# Reading a nanobody's interface with an ABM domain

The target is an ABM domain-containing protein from Actinomycetes, possibly one domain of a longer chain. The site spans helical surface, adjoining loops and a short stretch of strand.

Target sequence: MSVIELTTFTVKPEKTAALLAARPGMLRAFREDRRGFLDACLVRVADDTWLDFVEWTDDAAWDESKAKAANRPEIAEFFAAIDELVSVRRGVRYDDAADGARVVRTISPGPEPSQAG

Starting nanobody: QVQLQESGGGLVQAGGSLRLSCAAAGRTDSINGMGWFRQAPGKEREFVGTMIWRKGTAYYADSVKGRFIISRDNAKNTVYLQMNSLKPEDTAVYYCAATSNGNFEAIGIQYWGQGTQVTVSS

The two are predicted to dock like this:
């Protein structure tokens, strides 16, 4: 079963555009450089609070990614937009259909955030 | 609980070499890797590279790969940064970093040194 990295972090309002602009490059760098990277989904859960849901083949892939840190400039740009790390949690995916085709999907930039206040 | 002390900074001409050292003291058996970051004036602190104890593996930022080499003392409490083919853009304060959990993303770093200045003149 794959491993899920659940990272909650804050972003200052003036950095929201920078975060979203940096996301496609960060994902491309992950696909090129991070062994065992499967997928990622960035979610806004409150005005300043975001959840990054990242899927890895195993714990070793995740550990290697943490050790590589911001070794690529595109990854550094994304991390620079983050204000505060709130939490990091590890999960195991239970809805896995054992289909590898999802790993190579191109993630399109999300629509601009809109608030229904 | 862990104290890090950098040394070896200084002034060097472009194309030259310099070796930095970082000695760890205190509860050093709790750390599982050490790394290097740098910060130029007016810029954010930038990842340079890391050495993970368990695997003996080093990882480097793209900007320094092939020019910088991280090595470890056999005594296991000292890490080095050999900087070759230095460029003016390598000018920065260099910081040693250590973790107990292998996370070298800057926000996850547990221990920092005080920094040592490296200046590369053209």
């Amino acid at each position: 079963m794959s491993v899920i990295e659940l990272t909650t972090f804050t972003v200052k309002p003036e950095k929201t555009a920078a975060l979203l602009a940096a996301r496609p490059g960060m994902l491309r760098a992950f696909r090129e450089d991070r062994r065992g990277f499967l997928d990622a989904c960035l979610v806004r859960v409150a005005d300043d609070t975001w959840l990054d849901f990242v899927e890895w083949t195993d714990d070793a892939a995740w550990d290697e990614s943490k050790a590589k840190a911001a070794n690529r400039p595109e990854i550094a740009e994304f991390f620079a937009a983050i204000d505060e790390l709130v939490s990091v949690r590890r999960g195991v995916r239970y809805d896995d259909a054992a289909d590898g085709a999802r790993v190579v999907r191109t993630i399109s930039p999300g629509p601009e955030p809109s608030q229904a206040g | 609980q862990v104290q890090l002390q950098e040394s070896g900074g200084g002034l060097v001409q472009a194309g030259g070499s310099l070796r930095l050292s970082c000695a760890a003291a205190g509860r050093t058996d709790s750390i599982n890797g050490m790394g290097w970051f740098r910060q130029a004036p007016g810029k954010e602190r930038e990842f340079v590279g890391t050495m993970i104890w368990r695997k003996g593996t080093a990882y480097y930022a793209d900007s320094v790969k092939g020019r910088f080499i991280i090595s470890r003392d056999n005594a296991k409490n000292t890490v080095y940064l050999q900087m070759n083919s230095l460029k003016p853009e390598d000018t920065a304060v260099y910081y040693c970093a250590a973790t107990s959990n292998g996370n070298f993303e800057a926000i996850g770093i547990q221990y920092w040194g005080q920094g040592t200045q490296v200046t590369v003149s053209s």

Every structure and outcome here is a computed prediction; none comes from an experiment. Numbering runs sequentially along each chain, without an antibody scheme. Mutations are always in the binder, and each candidate is built on and compared with the reference, the best design so far.

Initially, the binder's framework F47 lies against target K68 through N71, while its D62 forms a backbone hydrogen bond with target N71 and a salt bridge with target R72. CDR2 meets target E64, A67 and K68, and CDR3 reaches target K66, F79, E84 and L85.

## CDR3 and its neighbors

What does E105S + G108A do in CDR3? It ranks higher and becomes the reference. Serine keeps glutamate's contact with target F79, while A108 grazes target L85, where glycine had no steady contact. Removing a charge beside an aromatic ring may help, as may stiffening the loop.

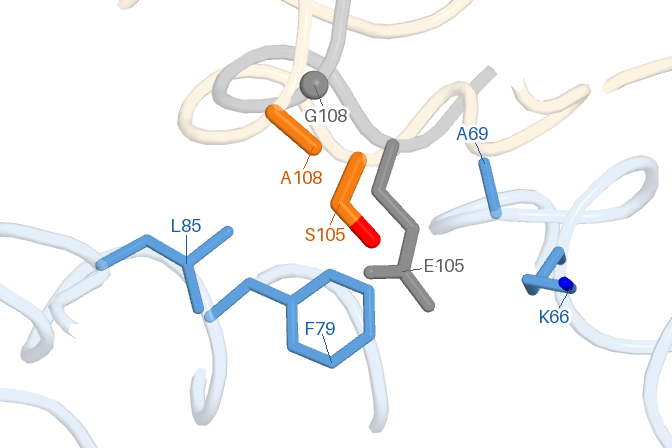
E105S + G108A with target K66, A69, F79 and L85; old side chains are gray, new ones orange and target residues blue. Throughout, dashed lines are the polar contacts of just the one model drawn; the description keeps to bonds found in a majority of the models.

How does N101D + I107L fare? It is a better predicted binder, and both mutations carry forward. D101 only brushes target K66, as asparagine did, but its negative charge could suit that lysine. L107 keeps isoleucine's contact with target I82 and gives up target L85. Either mutation could be responsible.

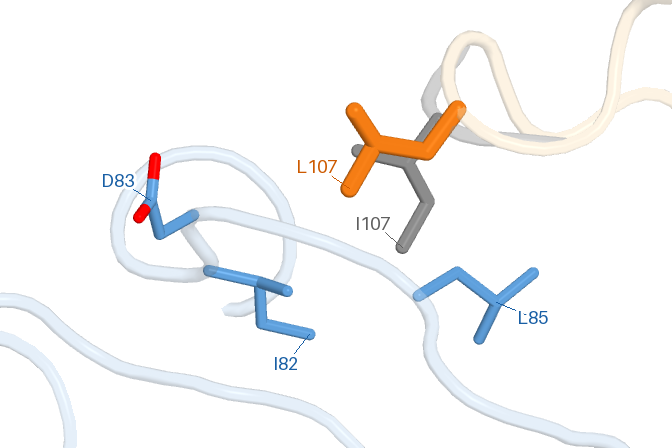
I107L with target I82, D83 and L85.

What follows from Y59H + G102A + N103D + L107I? The candidate ranks far lower, with no reliable placement on the target. In the reference, CDR2's Y59 lies against target E64, A67 and K68, and N103 against target K66. Histidine offers less surface than tyrosine, but the cause cannot be isolated.

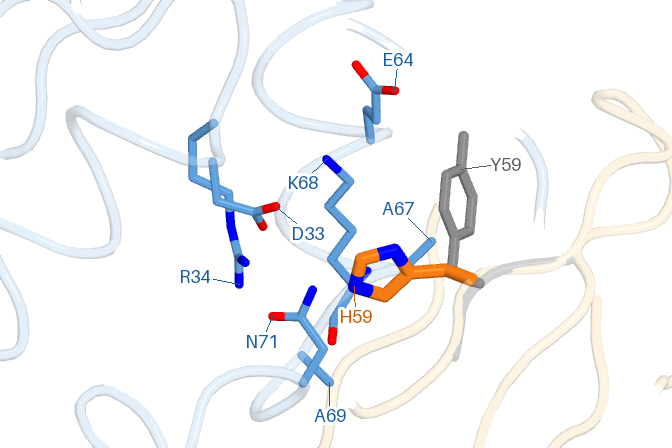
Y59H overlaid on the earlier pose, with target E64, A67 and K68.

Does S100R + Q110D matter? The ranking is essentially unchanged, so the reference stands. Neither CDR3 position holds a steady target contact before or after gaining its charge.

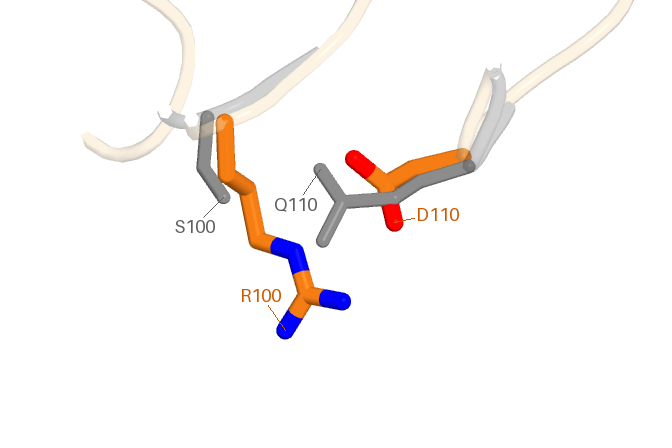
S100R + Q110D, with no target residue close enough to draw.

What about G102A + F104L? This is a much poorer predicted binder, lacking a dependable pose. In the reference, G102 skims target K66 and A67, and F104 makes a backbone hydrogen bond with target K66. Leucine has the same backbone atoms, so a change in loop shape is a plausible explanation.

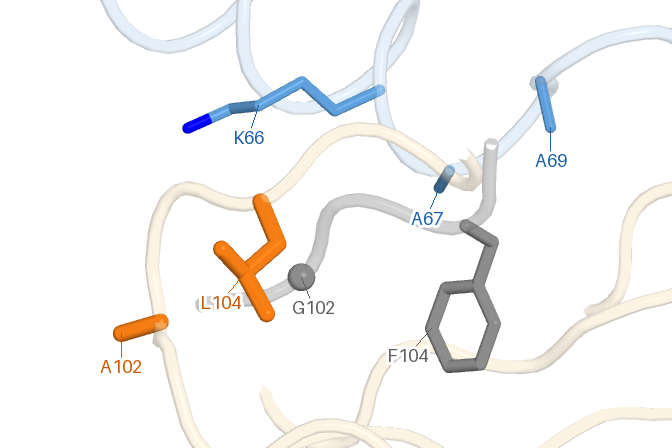
G102A + F104L overlaid on the earlier pose, with target K66, A67 and A69.

How does G33A + S100R + A106E + Q110D compare? It ranks higher, and all four mutations enter the reference. None of these positions steadily touches the target, before or after, although L107 gains contact with target E84. Since S100R + Q110D alone made little difference, CDR1's G33A or CDR3's A106E probably contributes, perhaps by shaping the loops.

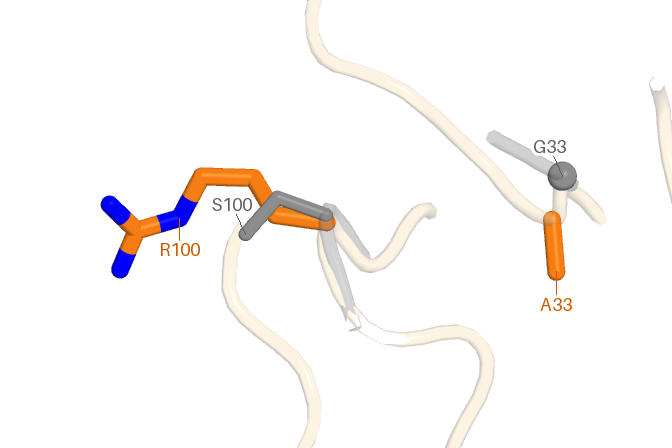
G33A and S100R, with no target residue close enough to draw.

What happens with N103W + F104I? It ranks far lower, and its position on the target is uncertain. Both original residues engage target K66. Tryptophan's bulk, or isoleucine's branching next to the backbone, could disturb that fit.

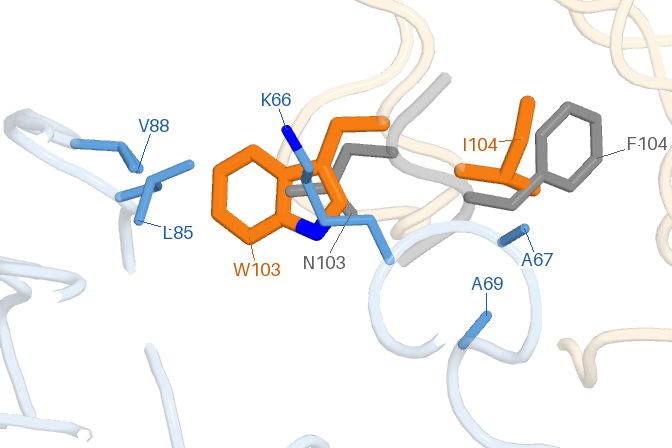
N103W + F104I with target K66, A67, A69, L85 and V88.

Where does L107I + A108S land? It is a poorer predicted binder. Position 107 keeps target E84 but trades target I82 for L85, while serine grazes target L85 as alanine did. Leucine's shape may fit better here, or the added hydroxyl may be unwelcome beside a nonpolar side chain.

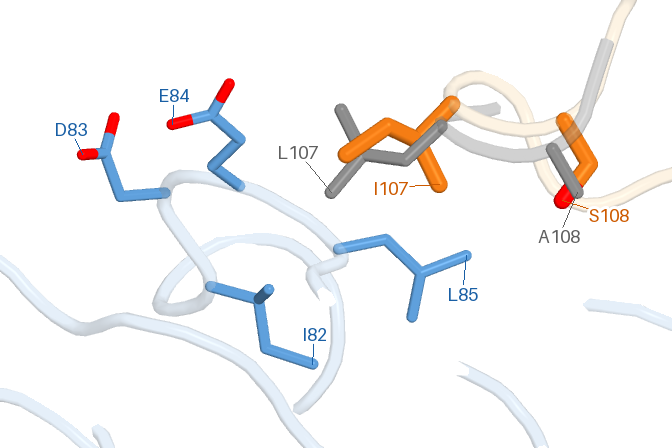
L107I + A108S with target I82, D83, E84 and L85.

## CDR2, CDR3 and the helix around target A67

What is the effect of T50Y + N103E? The candidate ranks much lower, without a trustworthy pose. In the reference, CDR2's T50 rests on target A67 and hydrogen-bonds to its backbone, an approach tyrosine may be too large for. Glutamate could in principle pair with target K66, N103's partner, but no benefit shows.

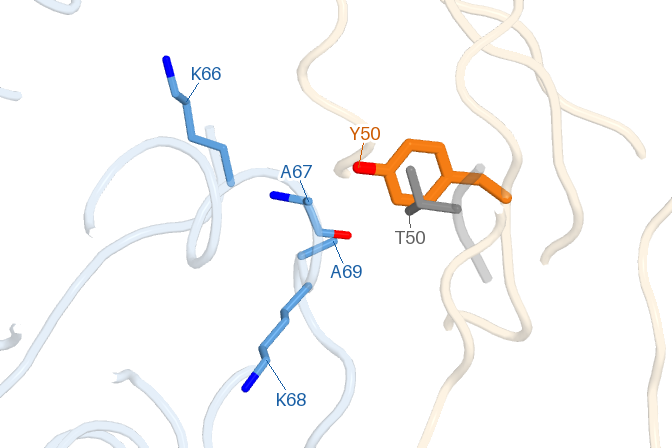
T50Y with target K66, A67, K68 and A69.

How about I52R + N103S? Its predicted binding is far poorer, and no convincing complex emerges. Arginine puts a long, charged chain where CDR2's I52 met the methyl group of target A67. Serine shortens the side chain lying against target K66. Either could spoil the fit.

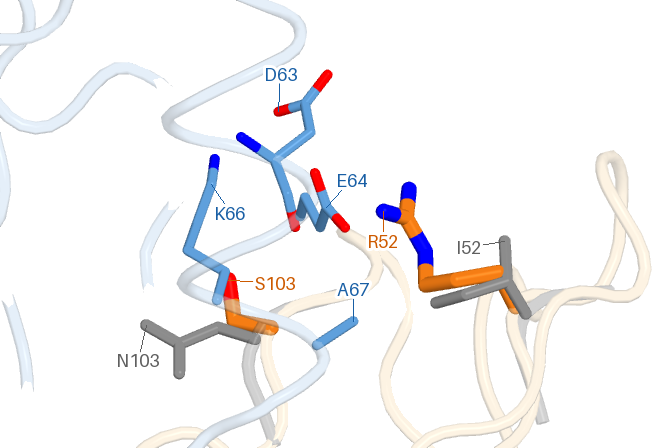
I52R + N103S overlaid on the earlier pose, with target D63, E64, K66 and A67.

What comes of R54K + G102Y + N103Y + L107I? It ranks far below the reference and cannot be placed reliably. R54 had no steady contact, and lysine preserves its charge. Crowding by the tyrosines near target K66 seems a likelier cause, though position 107 also changes.

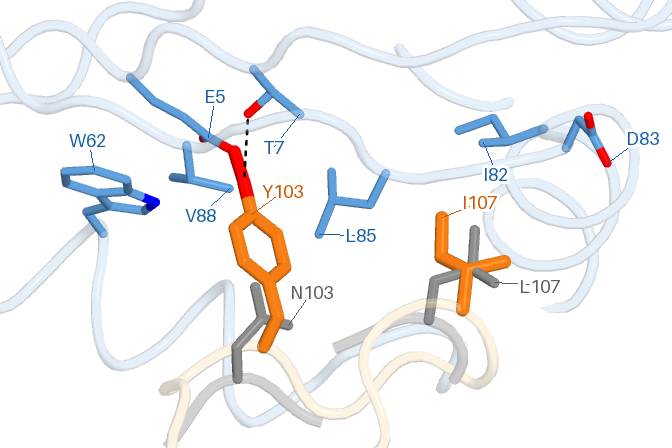
N103Y and L107I with target residues including I82, D83, L85 and V88.

What does T50D + I52L + G102P + F104A yield? A much poorer predicted binder results, with its pose unresolved. T50 and I52 normally meet target A67, while G102 and F104 sit by target K66. A new charge, a rigid proline and a lost ring are all possible causes.

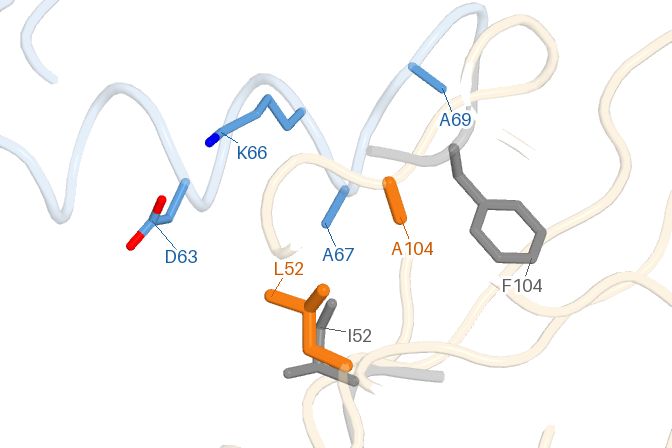
I52L and F104A overlaid on the earlier pose, with target D63, K66, A67 and A69.

## Across the three loops

Does D29S + N32K + A58T + S105A shift the ranking? It stays about level, and the reference is retained. The CDR1 and CDR2 positions remain without steady contacts. A105 meets target F79 as serine did, suggesting the hydroxyl is dispensable. T50's hydrogen bond to target A67 disappears with no evident net cost.

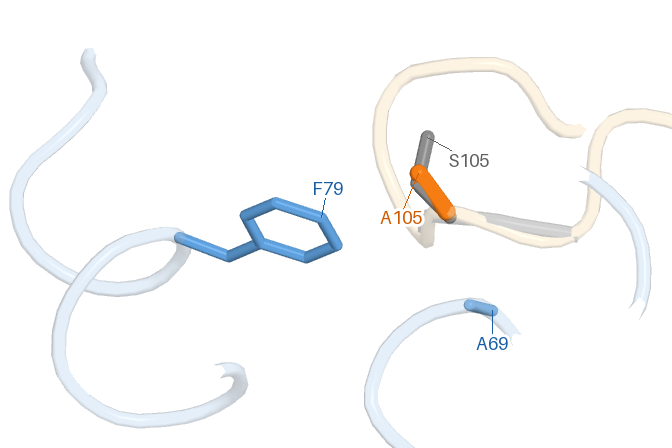
S105A with target A69 and F79.

How does T99V + N103I do? It ranks far lower. Position 99 still has no steady contact, while I103 keeps target K66 and adds target A69 and F79. However, T50 loses its hydrogen bond and L107 loses target E84, suggesting that the new packing comes with a wider rearrangement.

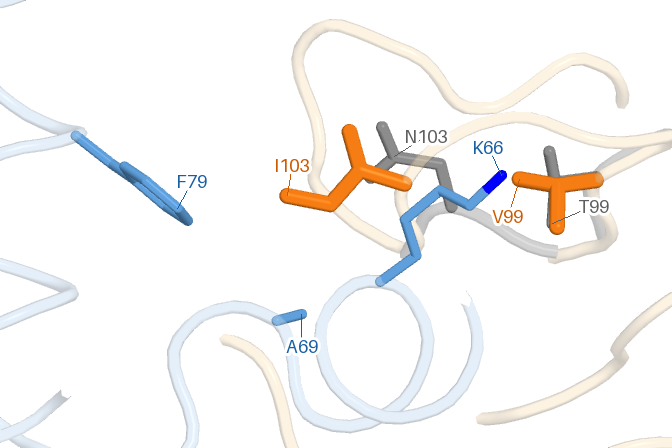
T99V + N103I with target K66, A69 and F79.

What does Y59G + F104Y bring? It is a far poorer predicted binder, with no well-defined pose. Glycine removes the ring that covered target E64, A67 and K68. That looks more disruptive than adding a hydroxyl to F104, whose backbone bonds to target K66, but the effects are not separated.

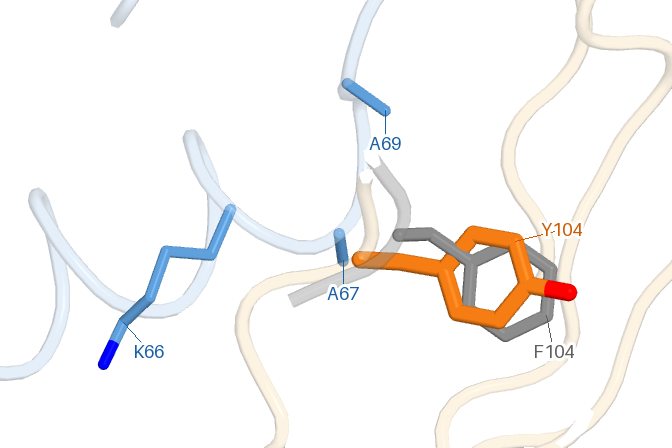
F104Y overlaid on the earlier pose, with target K66, A67 and A69.

Where does D101G + A108S rank? It falls far below the reference. Glycine loses aspartate's light contact with target K66, S108 still brushes target L85, and L107 lets go of target E84. Lost charge attraction or a looser CDR3 may explain such a large drop.

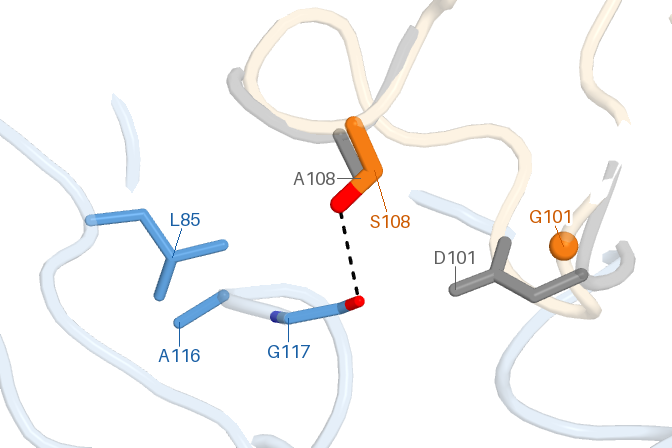
D101G + A108S with target L85, A116 and G117.

What results from I52L + R100S + N103F + L107I? Predicted binding is much poorer. L52 still meets target A67, and position 100 still lacks a steady contact. F103 adds target L85 and V88 to K66, while position 107 keeps target I82 and swaps target E84 for L85. Again, extra nonpolar contact is no guarantee of a higher rank.

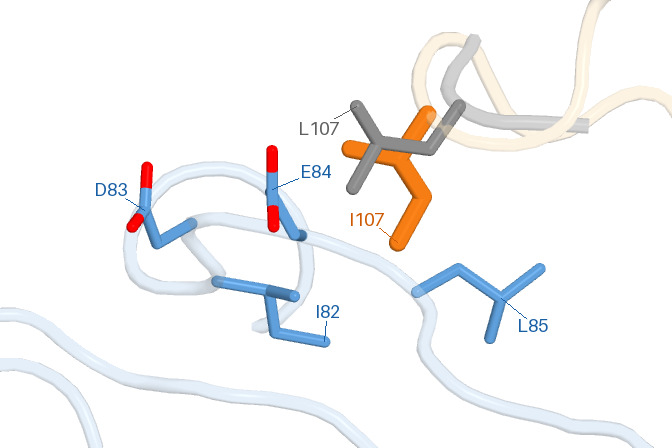
L107I with target I82, D83, E84 and L85.

And R54Y + A108S? This candidate ranks far lower and has no credible pose. R54 had no steady target contact and A108 only grazed target L85, so the contacts do not explain the result.

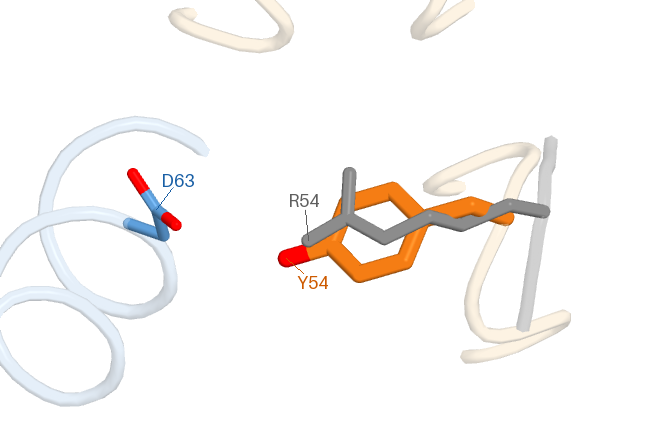
R54Y overlaid on the earlier pose, with target D63.

## The whole interface

The best design carries G33A + S100R + N101D + E105S + A106E + I107L + G108A + Q110D. It is a far better predicted binder than the start, and its interface is modelled with confidence.

Final nanobody: QVQLQESGGGLVQAGGSLRLSCAAAGRTDSINAMGWFRQAPGKEREFVGTMIWRKGTAYYADSVKGRFIISRDNAKNTVYLQMNSLKPEDTAVYYCAATRDGNFSELAIDYWGQGTQVTVSS

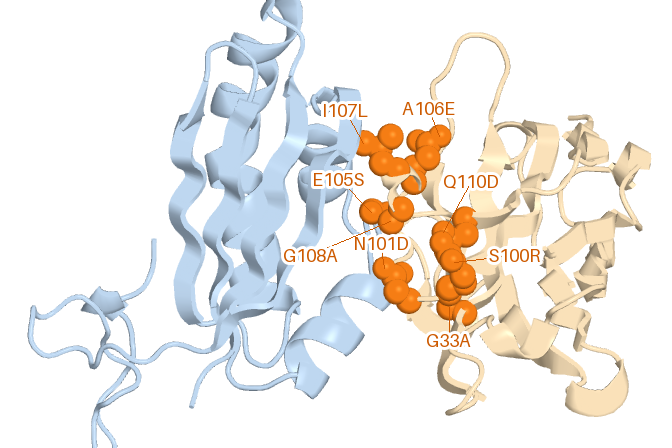
The final complex, with the target pale blue, the binder pale orange and side chains that differ from the start as orange spheres.

The predictions favor a binder that covers target E64 through R72. Aromatic F47 and Y59, compact T50 and nonpolar I52 supply the packing, and acidic D62 pairs with target R72. F47 and D62 are never varied, so their importance is inferred from structure alone.

In CDR3, the predictions favor keeping G102, N103 and F104 beside target K66: every candidate altering this stretch ranks far lower, though none changes just one residue. They also lean toward aspartate at 101, a small uncharged residue at 105 against target F79, leucine at 107 against target I82 and E84, and alanine at 108 near target L85. On this evidence, avoid adding bulk at 102 or 103, stripping the ring from 59 or 104, introducing charge or bulk opposite target A67, and placing serine at 108.